The target was a DUF3263 domain-containing protein from Rhodococcus, possibly a single domain of it: MRRPAPARRYTAYSGFAGIRLREERELVTFAARWYPFGGASAEDIMLTFGLQPSLYYTRLGHVLDHHTSNELGVSPEMHSLLRKRCRVHRCR

The starting binder was an antibody Fv: VH: EVQLQQSGPELEKPGASVKISCKASGYSLTDYAVNWVKQSNGKSLEWIGNIIVEVDFTSYNQKFKGRATLTVDKSSSTAYMQLKSLTSEDSAVYYCARLGGSPRGKYYWGQGTTLTVSS VL: DIQMTQSPASLSASVGETVTITCRASKNINFGAAWYQQKQGKSPQLLVYNANRLAEGVPSRFSGSGSGTQFSLKINSLQPEDFGSYYCQHVDVFSWTFGGGTKLEIK

Folding the sequences together gives this model.
Amino acid sequence: MRRPAPARRYTAYSGFAGIRLREERELVTFAARWYPFGGASAEDIMLTFGLQPSLYYTRLGHVLDHHTSNELGVSPEMHSLLRKRCRVHRCR
Amino acid sequence: EVQLQQSGPELEKPGASVKISCKASGYSLTDYAVNWVKQSNGKSLEWIGNIIVEVDFTSYNQKFKGRATLTVDKSSSTAYMQLKSLTSEDSAVYYCARLGGSPRGKYYWGQGTTLTVSS
Amino acid sequence: DIQMTQSPASLSASVGETVTITCRASKNINFGAAWYQQKQGKSPQLLVYNANRLAEGVPSRFSGSGSGTQFSLKINSLQPEDFGSYYCQHVDVFSWTFGGGTKLEIK
Repeated sequence: MRRPAPARRYTAYSGFAGIRLREERELVTFAARWYPFGGASAEDIMLTFGLQPSLYYTRLGHVLDHHTSNELGVSPEMHSLLRKRCRVHRCR
Repeated sequence: EVQLQQSGPELEKPGASVKISCKASGYSLTDYAVNWVKQSNGKSLEWIGNIIVEVDFTSYNQKFKGRATLTVDKSSSTAYMQLKSLTSEDSAVYYCARLGGSPRGKYYWGQGTTLTVSS
Repeated sequence: DIQMTQSPASLSASVGETVTITCRASKNINFGAAWYQQKQGKSPQLLVYNANRLAEGVPSRFSGSGSGTQFSLKINSLQPEDFGSYYCQHVDVFSWTFGGGTKLEIK
């Protein structure tokens, strides 16, 4: 899966709110894709997002906390499962 | 060193219930999903369901919903699959399996438990 | 419900040949496919996960490909230990479906 260009900063004050949500959906979609297989590897996270796993799970958790499953394009069940996984991984 | 050790063969009568165990070692059972799979006639594979303790989630194949119950005993690191109202069609080999996690790309299956249902 | 239609049901091949087994999902499952090998009397062993990722310890002569509804397992340069049964699987948290299997026999 091709990642969007990383040039854009993620901020709440950006005039690119549509681009921000798109990037946030990609984070969630990636996590959902790998969830049945035990989650994404550190290598795949780095290749896809340029993030260390701890920061990846922190950002994923924030996205899930601030958006509904409908906004993110995942089932309510997957949204809940991903949130719980983020809490487990952030505590590790 | 991760191992899933299943309970031994079962012989049951129609209408009875059975509870098959799957003892995990080498990891924390609560950290990964435990899946259960039925294999009929040494060929057909069917998913029964899974239990994911870390997120308090259980899911069942519709075919087995209402008859199968998945549980985990954390203190003994053992997962259980209970199947009730047995018929001869339940005669099969049953597997528990853990998918994913560390090490990456390595999945673990129990050795299988043979269930024979006959009158 | 997702159906996984696996073909062929049986296949005869010689050591050194290259074979391909295919699986079709009844609807788009993205990369949610896996492949297993099963020897007589043994539990299934993972070969490929997420459609195209090789499982730990699996020889590089095995490869998986595809996405969406069409998936393939390719075995290059068959070895004697590769004969047995192969299964594709749709993998999701909420449902799993296996293909009907392919018995790979020595010619």

Binder residues are marked HC (heavy chain) or LC (light chain) and numbered sequentially along each chain; residues without a chain label belong to the target. All structures and effects described here were computed, and none was measured in an experiment.

The starting site had two main parts. Around target residues R33 to F37, LC Y49 and LC N50 lay against W34 and F37, while LC R53 formed a salt bridge with D44. Along the helix spanning E77 to R85, LC F94, HC V55 and HC F57 gathered around L81, and HC E54 paired with R85.

## Round 1: LC F31R and LC G32A

Together, LC F31R and LC G32A made the design less likely to bind, by the model. In CDR-L1, LC F31 had rested against R33, and LC G32 had grazed F37. The variant could not be placed reliably on the target. Charge repulsion from R33 or crowding by the new methyl group may have contributed. The starting Fv remained the working design.

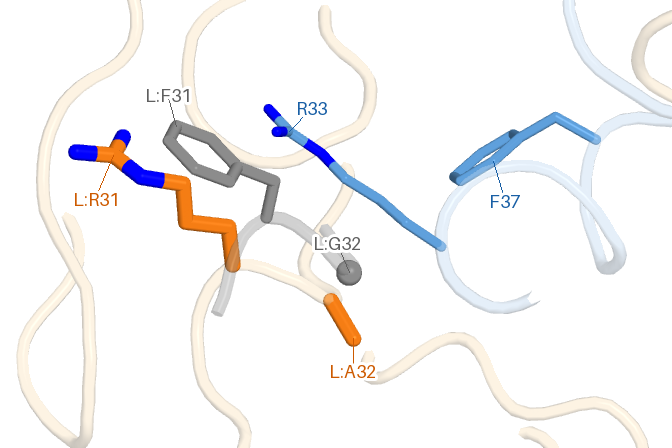
LC F31R and LC G32A near R33 and F37, with old side chains in gray, new ones in orange and target residues in blue. Throughout, dashed lines are the polar contacts of just the one model drawn; the text counts only contacts that most of the models share.

## Round 2: HC I52A and LC N50T

The model rated the variant with HC I52A and LC N50T less likely to bind, and it was set aside. LC N50 had hydrogen-bonded to R33 and lain against W34 and F37, whereas HC I52 had only brushed Y35. No dependable binding geometry emerged. Threonine branches close to the backbone and may not reproduce asparagine's reach, although the effects of the two substitutions could not be separated.

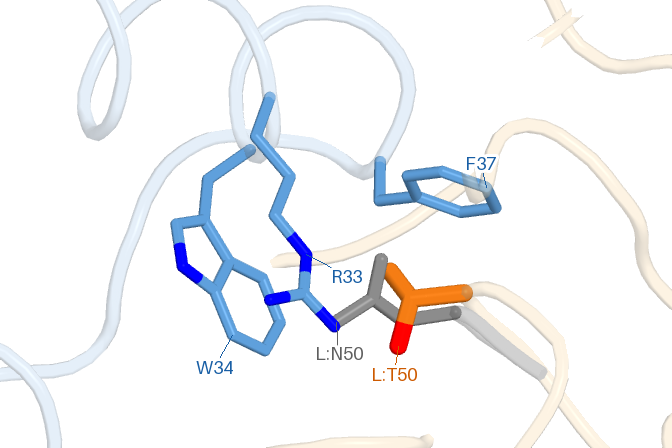
LC N50T beside target residues R33, W34 and F37.

## Round 3: HC Y32Q and LC F31R

With HC Y32Q and LC F31R, the design was predicted to be more likely to bind, and both entered the working design. In CDR-H1, HC Y32 had made no consistent contact, while the glutamine lightly touched G38 and R85. LC R31 put a positive charge near R33, which is normally unfavorable. Elsewhere, HC I52 settled against Y35, and HC E54 lost its salt bridge to R85.

These contacts did not readily explain the gain. Since round 1 also contained LC F31R, the different outcomes suggested that LC G32A was harmful, HC Y32Q helpful, or both.

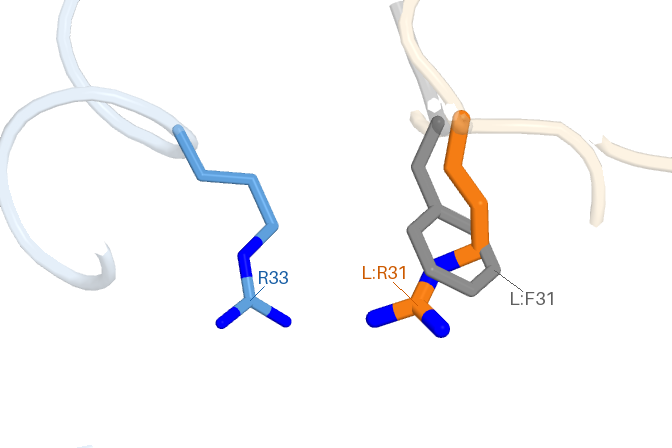
LC F31R beside target residue R33.

## Round 4: LC V93W and LC F94I

LC V93W and LC F94I, neighbors in CDR-L3, left the design less likely to bind in the model and were not kept. LC F94 had covered E77, M78 and L81, but isoleucine held no steady contact. The tryptophan exchanged valine's contacts with Y35 and L81 for S75, E77 and M78.

The binder shifted, and among other changes HC E54 gained a salt bridge to K84 while HC V55 lost its backbone hydrogen bond to that residue. Tryptophan appeared to take over part of the phenylalanine's surface without fully replacing it.

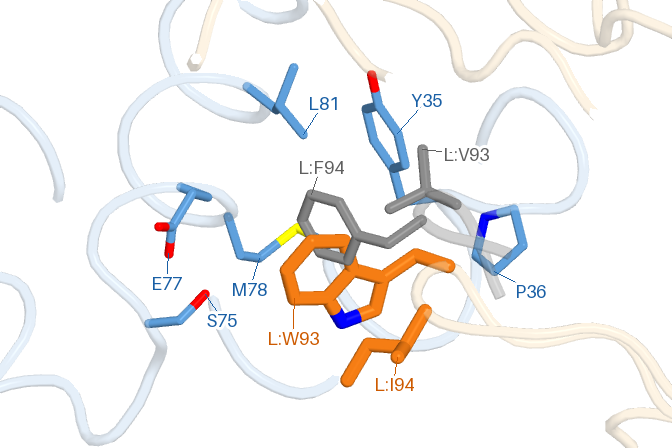
LC V93W and LC F94I with target residues Y35, S75, E77, M78 and L81.

## Round 5: LC F94D

LC F94D alone made the design far less likely to bind, by the model, and was discarded. No reliable complex was predicted. Aspartate removed the ring that had covered M78 and L81 and introduced a negative charge at a position facing E77. Lost hydrophobic burial and charge repulsion were both plausible causes, and here the cost could be assigned to a single position.

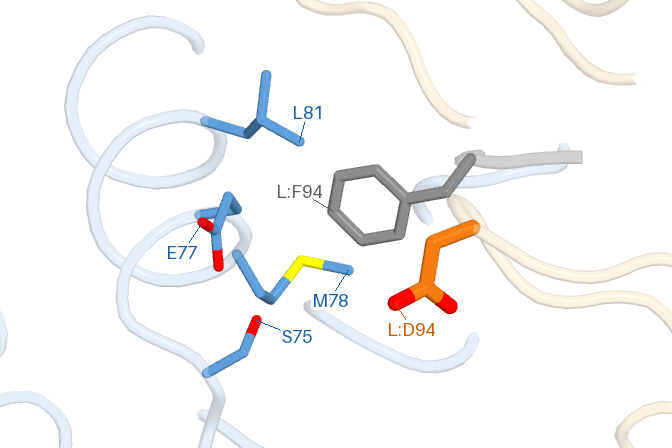
LC F94D with target residues S75, E77, M78 and L81.

## Round 6: LC V93T

The single substitution LC V93T gave a design that the model judged more likely to bind, and it was carried forward. Valine had touched Y35 and L81; threonine kept Y35 and met M78 instead. As the binder repositioned, HC I52 moved from Y35 to L81, HC E54 left V88 and met K84, and HC D31 gained a backbone hydrogen bond to Y35. HC V55 lost its backbone hydrogen bond to K84.

Threonine is close to valine in shape, with a hydroxyl replacing one methyl. No hydrogen bond to the target was seen for that hydroxyl, so the benefit may have come from the overall reseating.

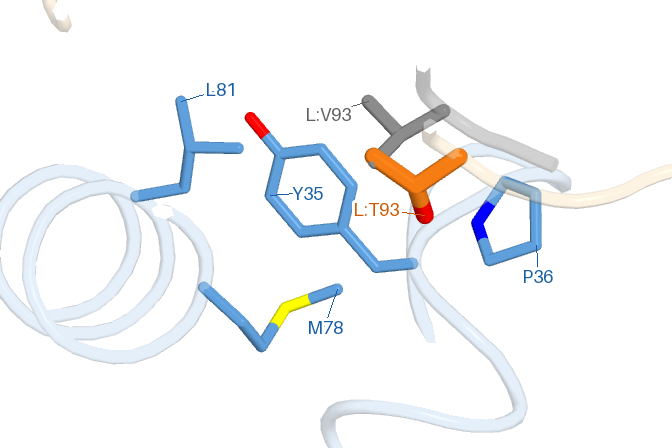
LC V93T among target residues Y35, P36, M78 and L81.

## Round 7: HC V55S and LC F94H

After HC V55S and LC F94H, the design was computed to be far less likely to bind, and neither was retained. Both original residues had contacted E77 and L81, with LC F94 also reaching M78. The variant had no trustworthy placement. Serine and histidine are each smaller and more polar than the residue they replaced, so the pair probably stripped nonpolar cover from the helix.

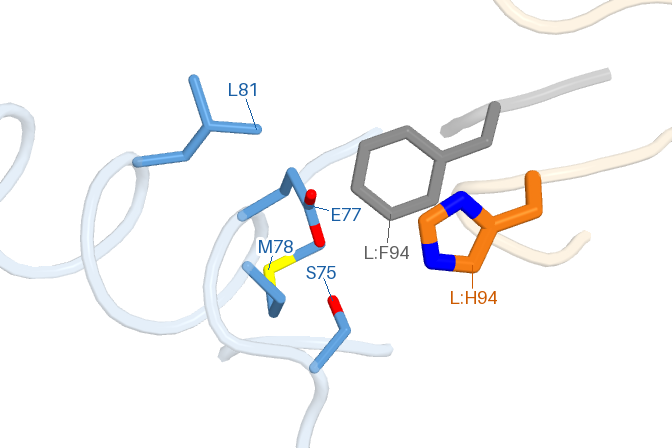
LC F94H with target residues S75, E77, M78 and L81.

## Round 8: HC R104K and LC V91P

Combining HC R104K with LC V91P made the Fv less likely to bind, according to the model, so the working design stood. In CDR-H3, HC R104 had hydrogen-bonded to the G39 backbone and lain against G39 and S41, whereas lysine merely skimmed F37. LC P91 kept valine's contact with F37 but lost P36, and the bond from HC D31 to Y35 disappeared.

Lysine preserves charge but lacks arginine's flat, multi-donor guanidinium group, which may have suited this stretch of backbone. The proline could equally have contributed.

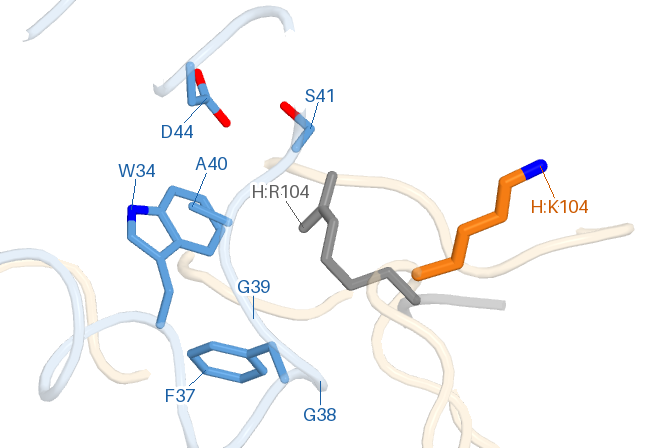
HC R104K near target residues F37, G38, G39 and S41.

## Round 9: HC F57N and LC F94V

HC F57N with LC F94V was modelled as far less likely to bind and was dropped. Both phenylalanines had leaned on E77, and LC F94 on M78 and L81 as well. The model found no convincing arrangement for the variant. Valine is hydrophobic but probably too short to span this surface, though the second lost ring prevented a firm attribution.

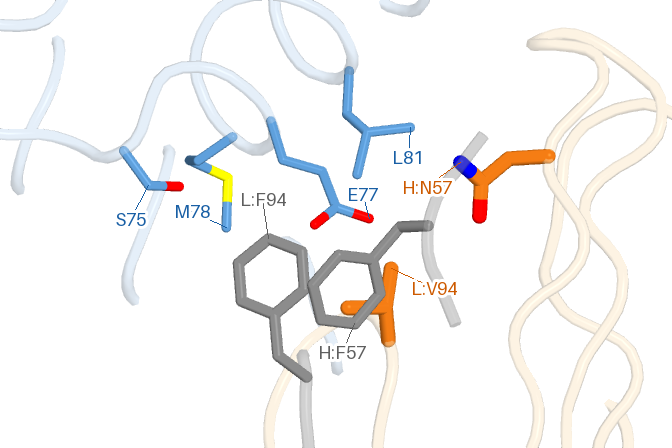
LC F94V and HC F57N with target residues S75, E77, M78 and L81.

## Round 10: HC E54I and HC V55I

HC E54I and HC V55I, adjacent in CDR-H2, made the design more likely to bind, by the model, and both joined the working design. HC I55 kept valine's contacts with E77 and L81 and added S80 and K84. HC I54 touched only K84, where glutamate had also touched L81. LC R31 no longer sat close to the like-charged R33.

Glutamate and lysine have nonpolar stems beneath their charged tips, so E77 and K84 can accommodate an aliphatic neighbor. Broader coverage of the helix was a reasonable explanation, but neither isoleucine was tested alone.

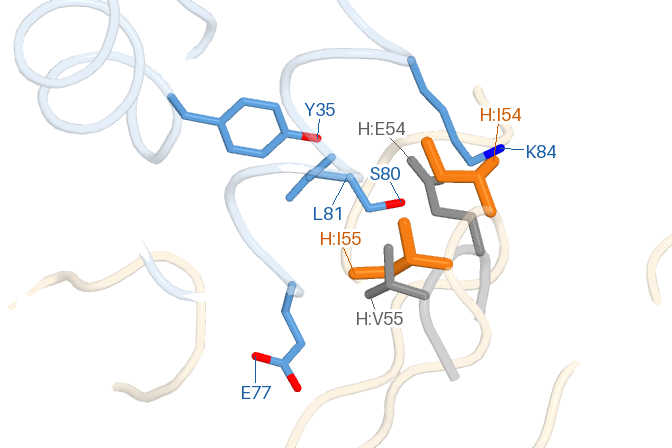
HC E54I and HC V55I with target residues E77, S80, L81 and K84.

## Round 11: HC F57Y

HC F57Y left the design about as likely to bind as before in the model. Tyrosine rested on E77 just as phenylalanine had, suggesting that the ring supplied the contact and the hydroxyl added little. The working design kept phenylalanine.

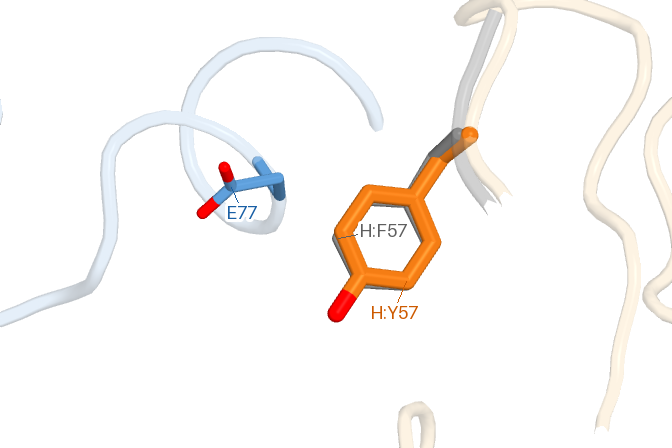
HC F57Y beside target residue E77.

## Round 12: HC I55T and HC S102T

The variant carrying HC I55T and HC S102T was predicted to be less likely to bind and was not adopted. HC T55 retained K84 but gave up E77, S80 and L81. HC position 102 had no stable contact with either side chain. The loss therefore most plausibly arose from the shorter, more polar residue at HC position 55.

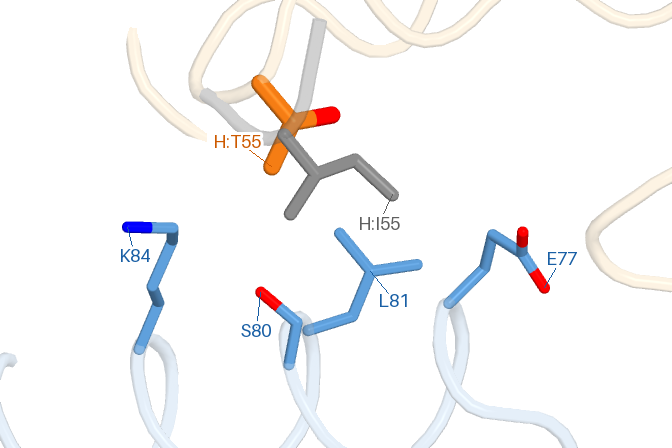
HC I55T with target residues E77, S80, L81 and K84.

## Round 13: HC L29F

With HC L29F, the predicted likelihood of binding was essentially unchanged, and leucine stayed. Neither residue at this CDR-H1 position engaged the target steadily. A backbone-to-backbone hydrogen bond between HC G105 and F37 was lost without evident cost.

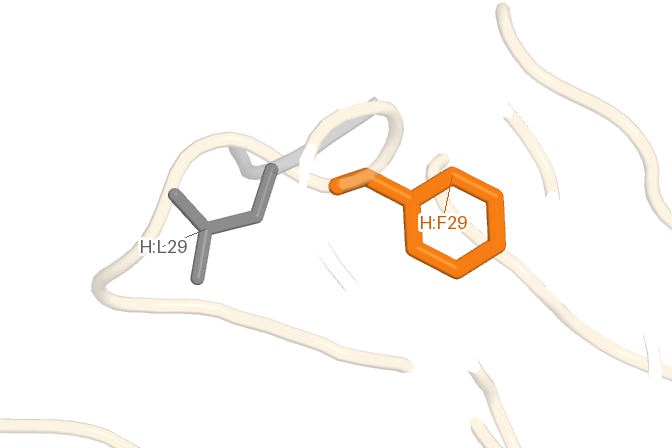
HC L29F, with no target residue close enough to be drawn.

## Round 14: HC I55L and LC F94L

HC I55L and LC F94L produced a design far less likely to bind, by the model, and were rejected. The original residues had shared E77 and L81, and the variant could not be positioned with confidence. Both substitutions preserved hydrophobicity, so shape appeared to matter too: leucine branches differently from isoleucine and lacks phenylalanine's flat face.

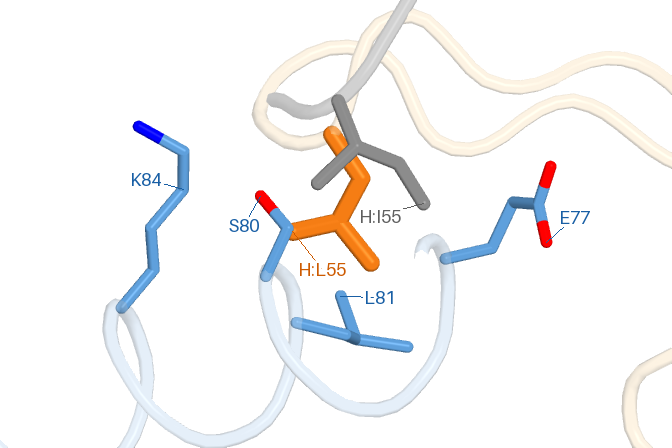
HC I55L laid onto the earlier design's pose, with target residues E77, S80, L81 and K84.

## Round 15: HC V53A and HC P103G

The model found the Fv with HC V53A and HC P103G about as likely to bind as the working design, which was retained. HC position 53 made no steady contact before or after. HC G103 came just within reach of F37 and G38, where proline had lacked a lasting contact. Neither original side chain seemed essential.

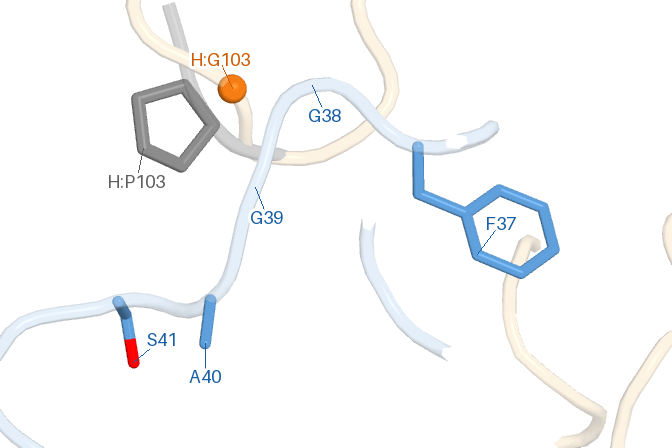
HC P103G near target residues F37 to S41.

## Round 16: HC I55R and LC F94H

Introducing HC I55R and LC F94H made the design far less likely to bind in the model, and both were discarded. No credible bound structure was obtained. Arginine might in principle pair with E77, but this position also faced L81 and the positive K84. LC F94H had accompanied a similarly large drop in round 7, consistent with histidine being a poor replacement over M78 and L81.

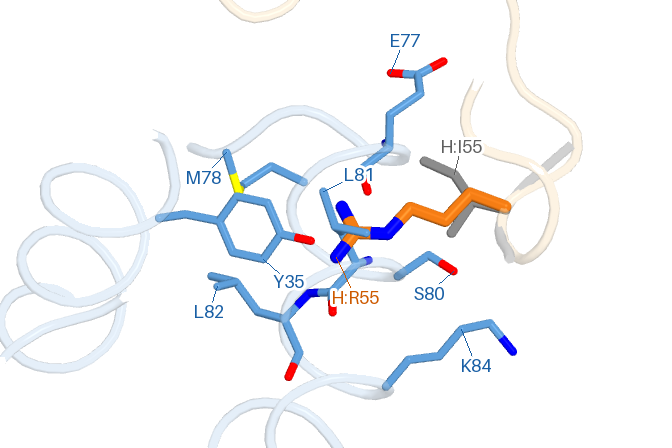
HC I55R laid onto the earlier design's pose, with target residues including E77, L81 and K84.

## Round 17: HC P103T and LC T93I

HC P103T together with LC T93I was computed to be far less likely to bind, and the working design was unchanged. LC I93 kept Y35 but touched P36 in place of M78. HC position 103 had no consistent contact in either form. Its apparent tolerance of glycine pointed tentatively to the bulkier LC I93 as the cause, although this small change in contacts did not account for so large a drop.

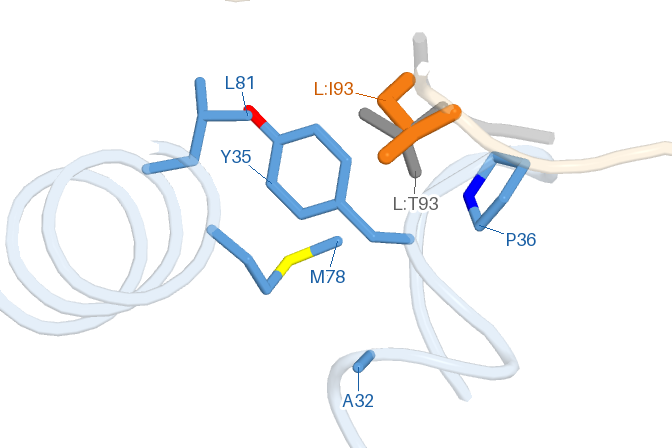
LC T93I among target residues A32, Y35, P36, M78 and L81.

## Round 18: HC Q32Y and HC Y107N

The reversion HC Q32Y, paired with HC Y107N, left the design less likely to bind, by the model, and neither was kept. HC position 32 grazed R85 with either residue. HC Y107 had hydrogen-bonded to the P36 backbone, which asparagine was presumably too short to reach. The contact of HC I52 with L81 and the bond from HC G105 to F37 also vanished. A weakened CDR-H3 hold on the target loop was plausible, but the reversion may have shared the responsibility.

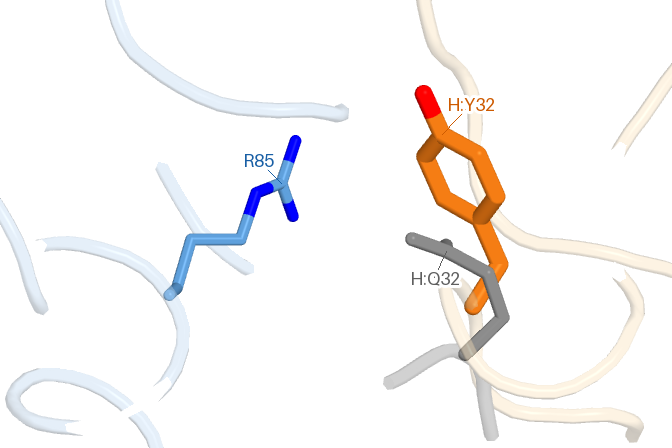
HC Q32Y near target residue R85.

## The final design

The best design overall was that of round 10, carrying HC Y32Q, HC E54I, HC V55I, LC F31R and LC V93T. By the model it was far more likely to bind than the starting Fv, and its interface was predicted with moderate confidence.

Its sequence was: VH: EVQLQQSGPELEKPGASVKISCKASGYSLTDQAVNWVKQSNGKSLEWIGNIIVIIDFTSYNQKFKGRATLTVDKSSSTAYMQLKSLTSEDSAVYYCARLGGSPRGKYYWGQGTTLTVSS VL: DIQMTQSPASLSASVGETVTITCRASKNINRGAAWYQQKQGKSPQLLVYNANRLAEGVPSRFSGSGSGTQFSLKINSLQPEDFGSYYCQHVDTFSWTFGGGTKLEIK

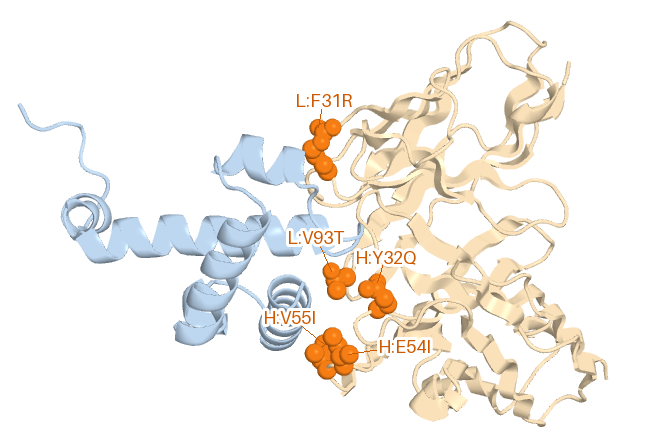
The whole final complex, with the target in pale blue, the binder in pale orange and side chains that differ from the start as orange spheres.

On the target helix from E77 to K84, the predictions favored well-fitted nonpolar side chains: phenylalanine at LC 94, isoleucines at HC 52, 54 and 55, and either phenylalanine or tyrosine at HC 57. Between Y35 and M78, they preferred a compact threonine at LC 93.

Around W34 to G39, the favored design kept LC Y49 and LC N50 against W34 and F37, LC V91 and HC L99 on F37, and LC R53 paired with D44. The predictions also supported keeping HC R104 and HC Y107, long hydrogen-bond donors able to reach the target backbone.

The clearest change to avoid was replacing LC F94, since every variant lacking it was predicted to be less likely to bind, even with another hydrophobic residue there. Polar or charged residues at HC 55 and bulkier ones at LC 93 were also disfavored, although that evidence came only from paired substitutions.